The starting design is an 89-residue minibinder that lies against its target, a DUF7213 domain-containing protein, through its second helix, its second strand and the loop between them. The structures and all effects on binding described here are computed, not measured.

Target sequence: MDTELKAAFNRLEDVVNEIHRLCADSDEPTSIPTDYVLVVGAQLIDDDGDRVGGVSYFPKGGSQPPYITAGLLEVARAMLARQAADD

Starting design: SYKMSFVIHAEAEEPEGKEKLDELKAALDKLAEAYEAIINDDDPSDEAYEAYEAQKGVVLAAMNAAHDELKKLGELEQFYITPFLKEPN

The predicted pose of the binder on its target:
């Protein structure tokens, strides 16, 4: 892994930990973020002028096991679908 | 028509790891074909949707197998996939 990319993954982990800390309610048990994935929508225009892209993902540390990432995304999708249905 | 492709962000030096990445590449190529069959068809068949769902399972299994092999070989540095969807003009 490129050194600059590795440093970027380390900074992402610091941000994940900070957001998790700031969002934790003082009346809840302390938890530690063990798994996460960053999902990014991105687009480019290629040399032919066509739009290329979509959704990229970046697993914890760049190498988080795929089944963990898949599980996180499935649960997240299900949670959002449940919220939409409750409206 | 829409075109789908993938970049595998993983590397292997040992033959066993290279074989797993090749298998993952092949599974991703089939997933791209299955997805394109759906998004480029005005009325995709039930069989097309079933093939796509089945191939997603094949890809996840191939990803897990490649990840585990690279980890076993001590070669796991990064492991993720970037999809690219080219839209029609």
């Amino acid at each position: 892994m490129d050194t600059e990319l590795k440093a970027a993954f380390n900074r992402l982990e610091d941000v994940v930990n900070e957001i998790h800390r700031l969002c934790a309610d003082s009346d809840e048990p302390t938890s530690i973020p063990t798994d996460y994935v960053l999902v990014v929508g991105a687009q480019l225009i290629d040399d032919d002028g066509d739009r290329v892209g979509g959704v990229s993902y970046f697993p914890k540390g760049g190498s988080q096991p795929p089944y963990i990432t898949a599980g996180l995304l499935e649960v997240a999708r299900a949670m959002l679908a449940r919220q939409a249905a409750d409206d | 028509s829409y075109k789908m492709s993938f970049v595998i962000h993983a590397e292997a030096e040992e033959p066993e790891g290279k074989e797993k990445l090749d298998e993952l590449k092949a599974a991703l190529d089939k997933l791209a074909e299955a997805y394109e069959a759906i998004i480029n068809d005005d009325d995709p068949s039930d069989e097309a949707y079933e093939a796509y769902e089945a191939q997603k399972g094949v890809v996840l299994a191939a990803m897990n197998a490649a990840h585990d092999e690279l980890k076993k070989l001590g070669e796991l540095e990064q492991f993720y996939i970037t999809p690219f969807l080219k839209e029609p003009n």

In the binder's helix, Leu60, Met63 and His67 gather around target Pro66, while Asn64 and His67 hydrogen-bond to the backbone of target Tyr67 and Ser63, respectively. In the loop, binder Glu77 and Phe79 bond to target Met1 and Gly62. Binder residues 80 to 87 then run alongside the target's Arg51 to Pro59, with Lys86 forming salt bridges to target Asp46, Asp48 and Asp50. Every change is made in the binder, and each mutant is compared with the reference, the best design up to that point.

The binder is first altered by p.Glu77Ser/p.Ile81Glu, and its predicted grip on the target loosens. In the reference, Glu77 bonds to the backbone of target Met1, and the backbone of Ile81 bonds to target Tyr57. The mutant cannot be placed reliably, so neither the shorter loop residue nor the new charge in the strand can be singled out.

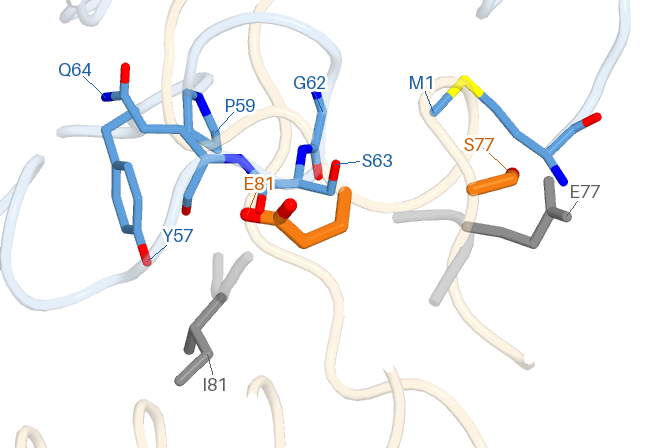
p.Glu77Ser/p.Ile81Glu overlaid on the reference pose near target Met1 and Tyr57, with old side chains in gray, new ones in orange and target residues in blue. Throughout, dashed lines are the polar contacts of just the one model drawn; the discussion ignores those that don't recur across predictions.

For p.Leu76Phe/p.Phe79Tyr/p.Ile81Phe, the computed effect on binding is unfavorable. Leu76 rests against target Ser63, Phe79 against target Pro66, and Ile81 lies in the strand. All three side chains grow, so crowding is possible, but the mutant's position is too uncertain to tell.

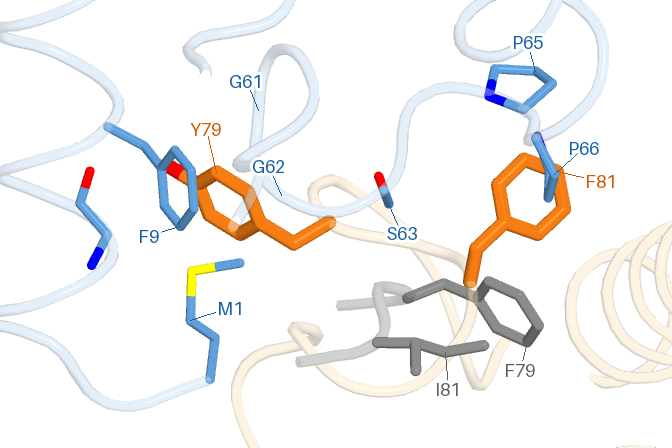
p.Phe79Tyr and p.Ile81Phe overlaid on the reference pose, with target Phe9, Gly62 and Pro66.

The sequence containing p.Gln78Phe is predicted to bind more tightly. In the loop, Gln78 only grazes target Met1, Leu5, Gly62 and Ser63. Phe78 settles against Leu5, Lys6 and Phe9 of a target helix, as well as Gly62, and binder Tyr80 now also reaches target Phe9. The ring probably covers a largely nonpolar patch that the polar amide leaves unused. This mutant becomes the reference.

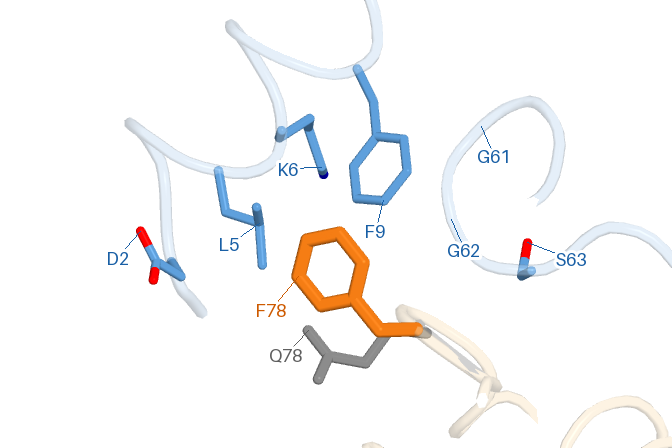
p.Gln78Phe with target Leu5, Lys6, Phe9 and Gly62.

The p.Tyr80Leu mutant is expected to lose much of its affinity. Tyr80, in the strand, lies against target Phe9, Tyr57, Phe58 and Pro59, whereas leucine yields no dependable binding mode. This ring-rich surface seems to ask for more than hydrophobicity alone.

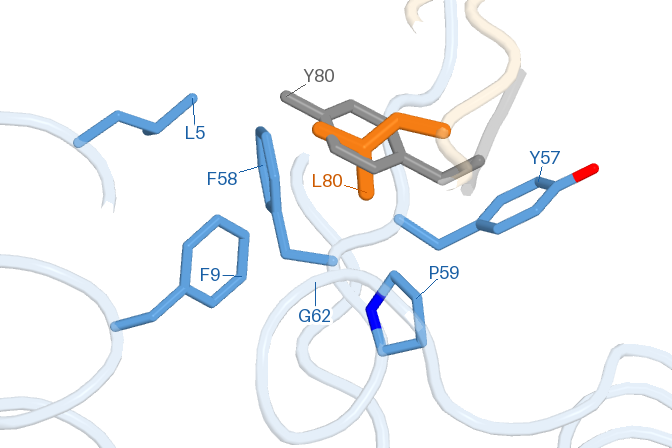
p.Tyr80Leu with target Phe9, Tyr57, Phe58 and Pro59.

The main point about p.Leu60Val is that it greatly weakens the modelled interaction. From the helix, Leu60 reaches target Pro66 and Ala70, while Val60 keeps no consistent contact. Valine is probably too short to span the gap, and its β-branching is also less suited to a helix.

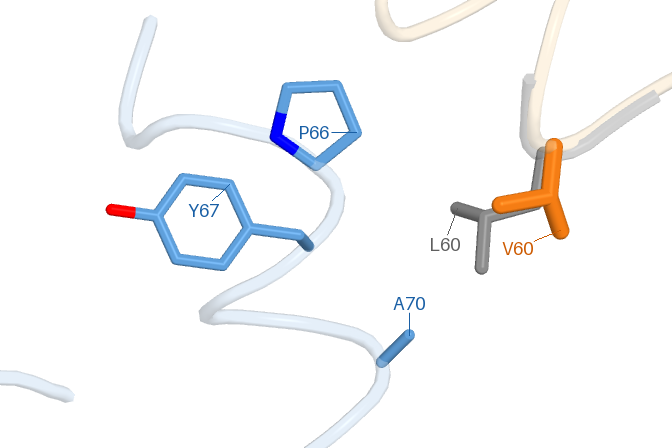
p.Leu60Val with target Pro66, Tyr67 and Ala70.

Next is p.Phe78Gly, predicted to be far looser than the reference. Glycine removes the ring that covers target Leu5, Lys6 and Phe9, and no clear arrangement of the complex remains. Lost nonpolar contact and a more flexible loop may both contribute.

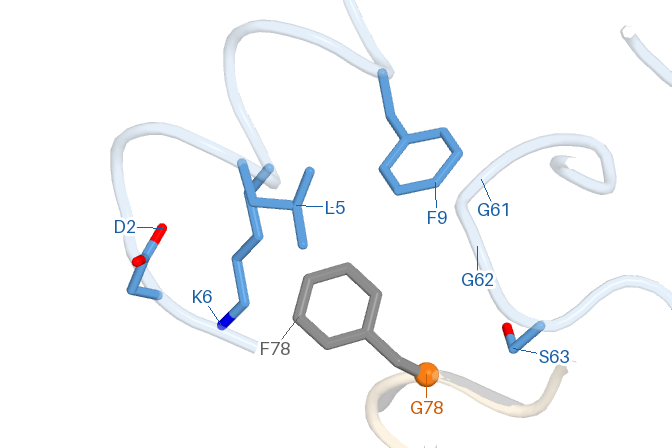
p.Phe78Gly with target Leu5, Lys6, Phe9 and Gly62.

The binder is altered by p.Phe79Ile, and its modelled grip slackens sharply. Phe79 shares a backbone hydrogen bond with target Gly62 and leans on target Pro66. Isoleucine could in principle keep that bond, yet the mutant does not dock convincingly. The side chain's shape therefore appears to matter, perhaps because aromatic faces sit well against proline.

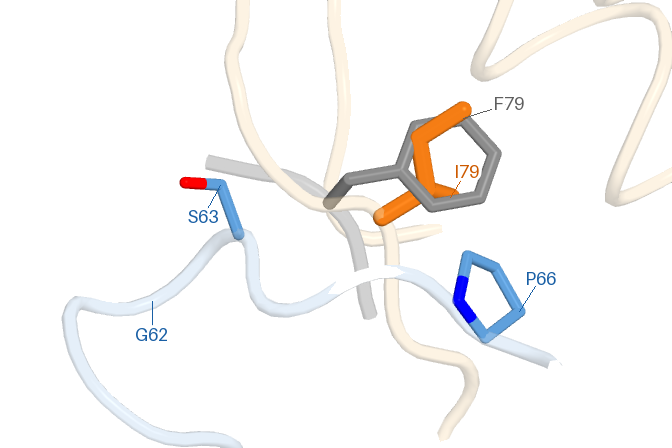
p.Phe79Ile overlaid on the reference pose, with target Gly62, Ser63 and Pro66.

Evaluation of p.Leu60Phe/p.Met63Arg/p.Lys86Arg gives a strongly unfavorable prediction. The first two changes bring bulk and charge to the nonpolar contact with target Pro66. The third keeps a positive charge by the target's aspartates but alters its shape. With no trustworthy model of the complex, their effects cannot be separated.

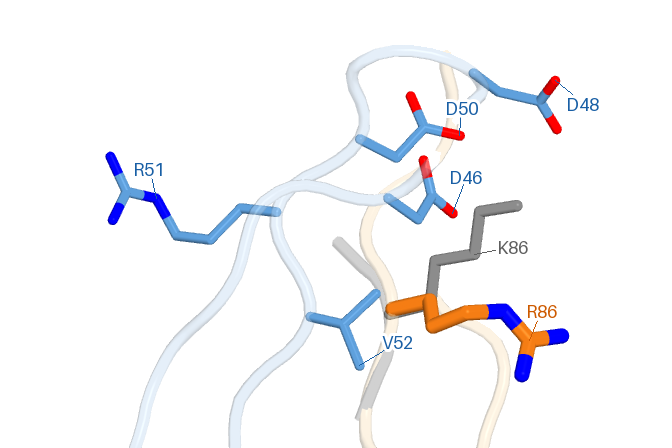
p.Lys86Arg overlaid on the reference pose, with target Asp46, Asp48 and Asp50.

The sequence containing p.Leu60Trp/p.Tyr80Arg/p.Glu87Ile is predicted to bind much more loosely. It enlarges the residue facing target Pro66 and Ala70, puts a charge in place of the ring beside target Phe9 and Phe58, and removes the acid next to target Arg51. Any of these could explain why it finds no settled position.

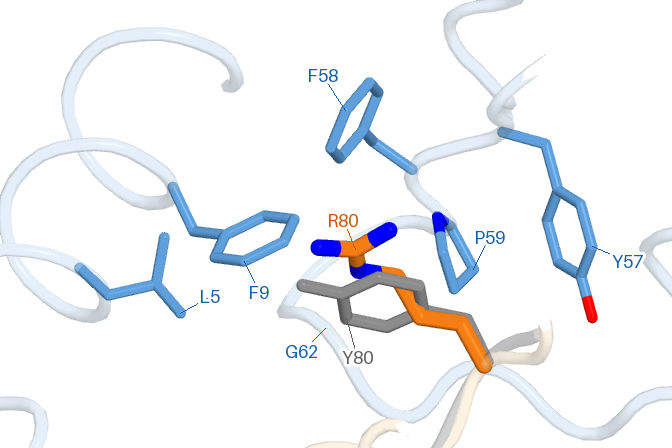
p.Tyr80Arg with target Phe9, Tyr57, Phe58 and Pro59.

The p.Glu77Phe mutant is expected to lose affinity. Glu77 in the current reference and Phe77 in the mutant both simply touch target Met1, so the contacts do not explain the loss. Unlike its neighbor at binder position 78, this ring finds no new partner.

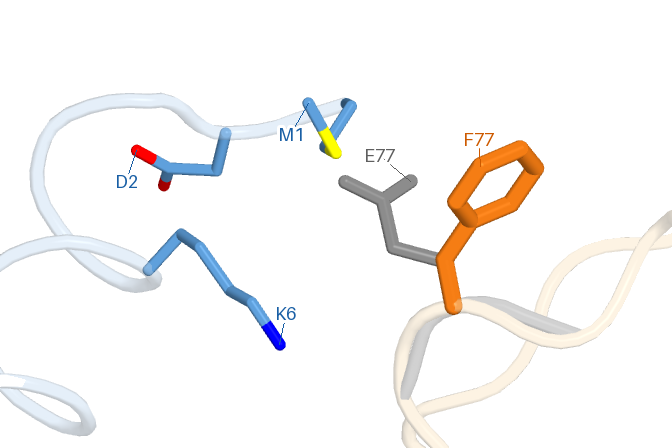
p.Glu77Phe with target Met1, Asp2 and Lys6.

What matters about p.Met63Lys/p.Leu85Met/p.Lys86Ser is that it markedly weakens the computed interaction. Lys63 brings a charge to the helix position beside target Pro66, and Ser86 cannot replace the salt bridges to the target's aspartates. Leu85 bonds to target Gly53 through its backbone, which methionine could also do. The first and last changes are thus the likelier causes, though the mutant's placement is unresolved.

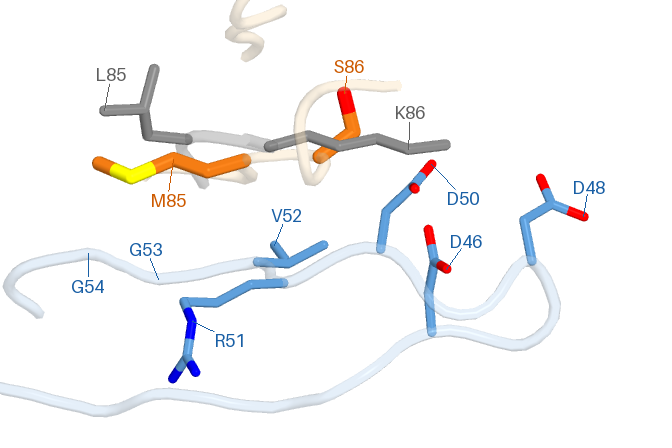
p.Leu85Met and p.Lys86Ser overlaid on the reference pose, with target Asp46, Asp48, Asp50 and Gly53.

Next is p.Leu60Tyr/p.Leu85Gln/p.Pro88Lys, probably far looser than the reference according to the prediction. Gln85 makes the strand more polar opposite target Gly53, and Lys88 replaces a loop proline with no lasting target contact. As with the other mutants carrying a ring at position 60, no reliable complex emerges. Space by target Pro66 and Ala70 may be limited, although none of those rings is tested alone.

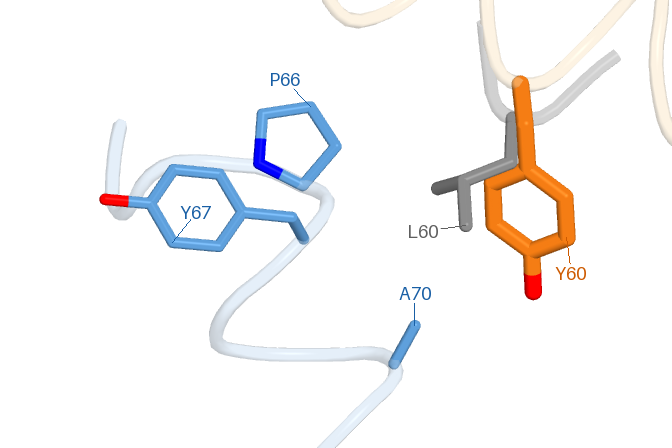
p.Leu60Tyr with target Pro66, Tyr67 and Ala70.

The binder is altered by p.His67Trp/p.Pro83Met, and its predicted grip tightens. Trp67 keeps the histidine's hydrogen bond to the backbone of target Ser63 and offers a broader ring to target Pro65 and Pro66. Met83 still touches target Val55 and adds a backbone hydrogen bond to it, plausibly because it has the amide hydrogen that proline lacks. Nearby, binder Thr82 gains a bond to target Ser56, while Ile81 loses its bond to target Tyr57. Either change may account for the gain, and both are carried forward.

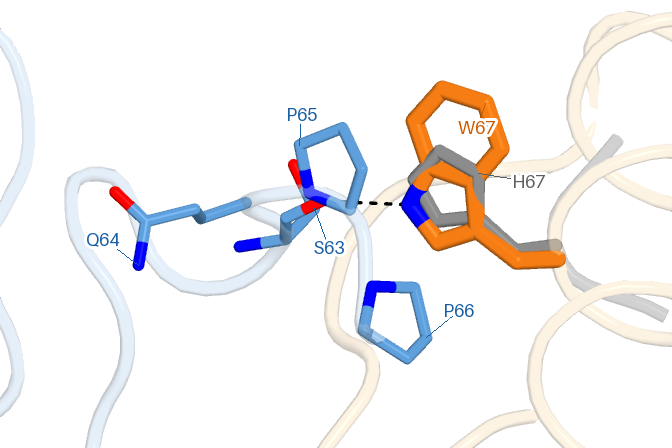
p.His67Trp with target Ser63, Pro65 and Pro66.

For p.Phe78Pro/p.Met83Pro, the computed verdict is strongly unfavorable. It removes the ring now touching target Met1, Leu5, Lys6, Phe9 and Gly62, along with the amide hydrogen available to target Val55, and leaves the binder without a clear position. Earlier references tolerate Pro83, which casts more suspicion on Pro78.

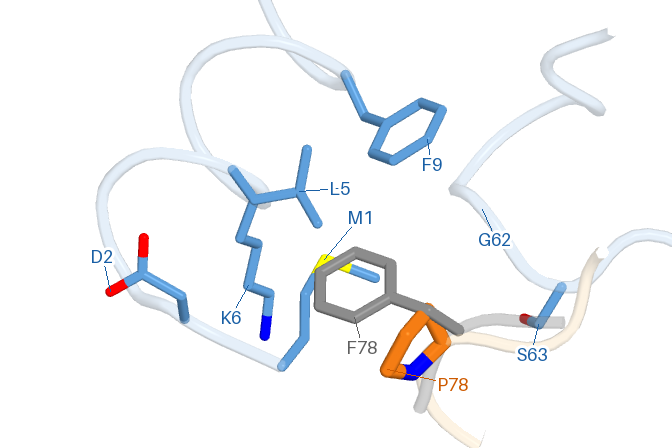
p.Phe78Pro with target Met1, Leu5, Lys6 and Phe9.

The sequence containing p.Glu77Asp/p.Tyr80Phe/p.Phe84Trp is predicted to bind more tightly. Asp77 stays against target Met1 and adds a backbone hydrogen bond to target Ser63. Phe80 keeps all the tyrosine's partners, suggesting that the hydroxyl is dispensable. In the strand, Trp84 extends the contact with target Val52 and Gly54 to Leu44 and Gly53, where the glycines may leave room for a wide ring. No single change can be credited, and all three enter the reference.

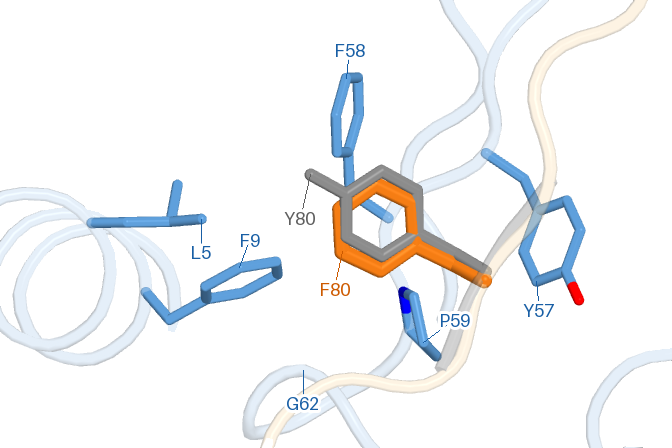
p.Tyr80Phe with target Phe9, Tyr57, Phe58 and Pro59.

The p.Phe80Ile mutant is expected to lose affinity. Ile80 still meets target Phe9 and Phe58 but no longer reaches Tyr57 or Pro59. Together with the leucine result, this suggests that a smaller aliphatic side chain covers the site incompletely.

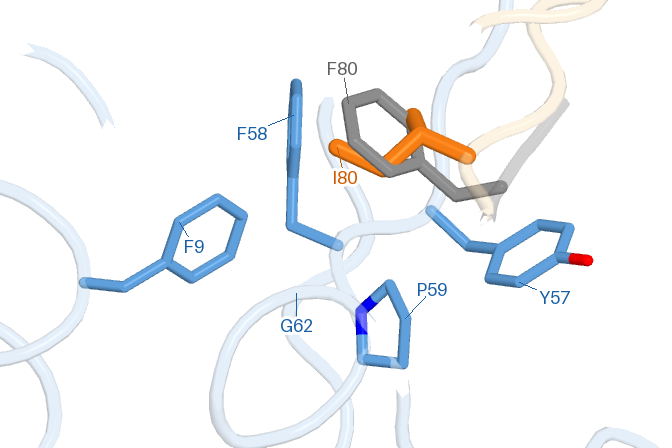
p.Phe80Ile with target Phe9, Tyr57, Phe58 and Pro59.

The point to note about p.Asp77Ile/p.Phe79Ala/p.Trp84Tyr is that it greatly weakens the predicted interaction. It replaces the acid by target Met1, strips the ring from target Pro66 and shrinks the one over target Leu44 and Val52. The mutant cannot be positioned with confidence. Ala79 is a plausible cause, given the isoleucine result there, but it is not isolated.

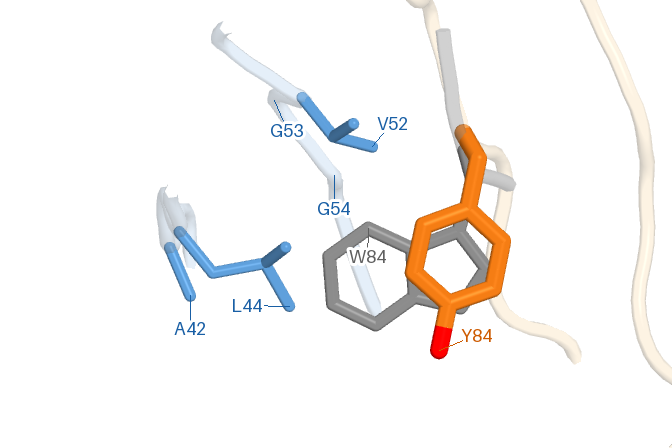
p.Trp84Tyr with target Leu44, Val52, Gly53 and Gly54.

The best design overall is p.His67Trp/p.Glu77Asp/p.Gln78Phe/p.Tyr80Phe/p.Pro83Met/p.Phe84Trp. It is predicted to bind far better than the starting design, and its interface is modelled with confidence.

Final design: SYKMSFVIHAEAEEPEGKEKLDELKAALDKLAEAYEAIINDDDPSDEAYEAYEAQKGVVLAAMNAAWDELKKLGELDFFFITMWLKEPN

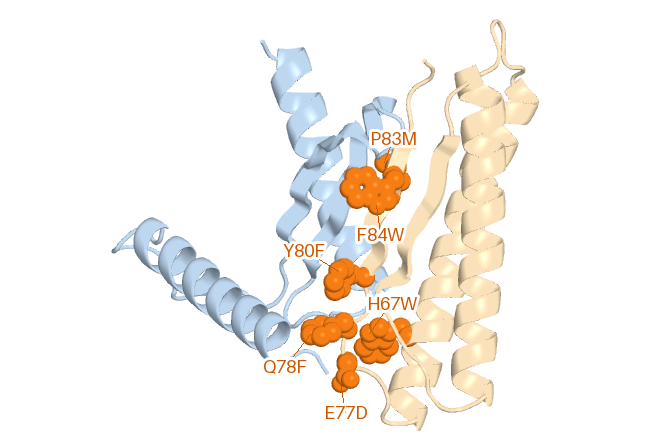
The whole final complex, with the target in pale blue, the binder in pale orange and the side chains that differ from the start as orange spheres.

Against this target, the predictions favor aromatic side chains at binder positions 78 to 80: phenylalanine at 78 for the target's Leu5, Lys6 and Phe9 patch, phenylalanine at 79 for Pro66, and phenylalanine or tyrosine at 80 for Phe9 and Tyr57 to Pro59. They also favor leucine at 60, facing target Pro66 and Ala70. Support is less direct, coming from combined changes, for methionine at 63, tryptophan at 67 and 84, aspartate at 77 and a residue at 83 able to bond to the backbone of target Val55. The modelled interface is completed by backbone bonds from binder Leu85 and Glu87, and by salt bridges from Lys86 to target Asp46 and Asp50 and from Glu87 to target Arg51. The predictions argue against removing the rings at 78 to 80, shortening Leu60 or placing phenylalanine at 77 and, more tentatively, against rings at 60, positive charge at 63 and replacing Lys86.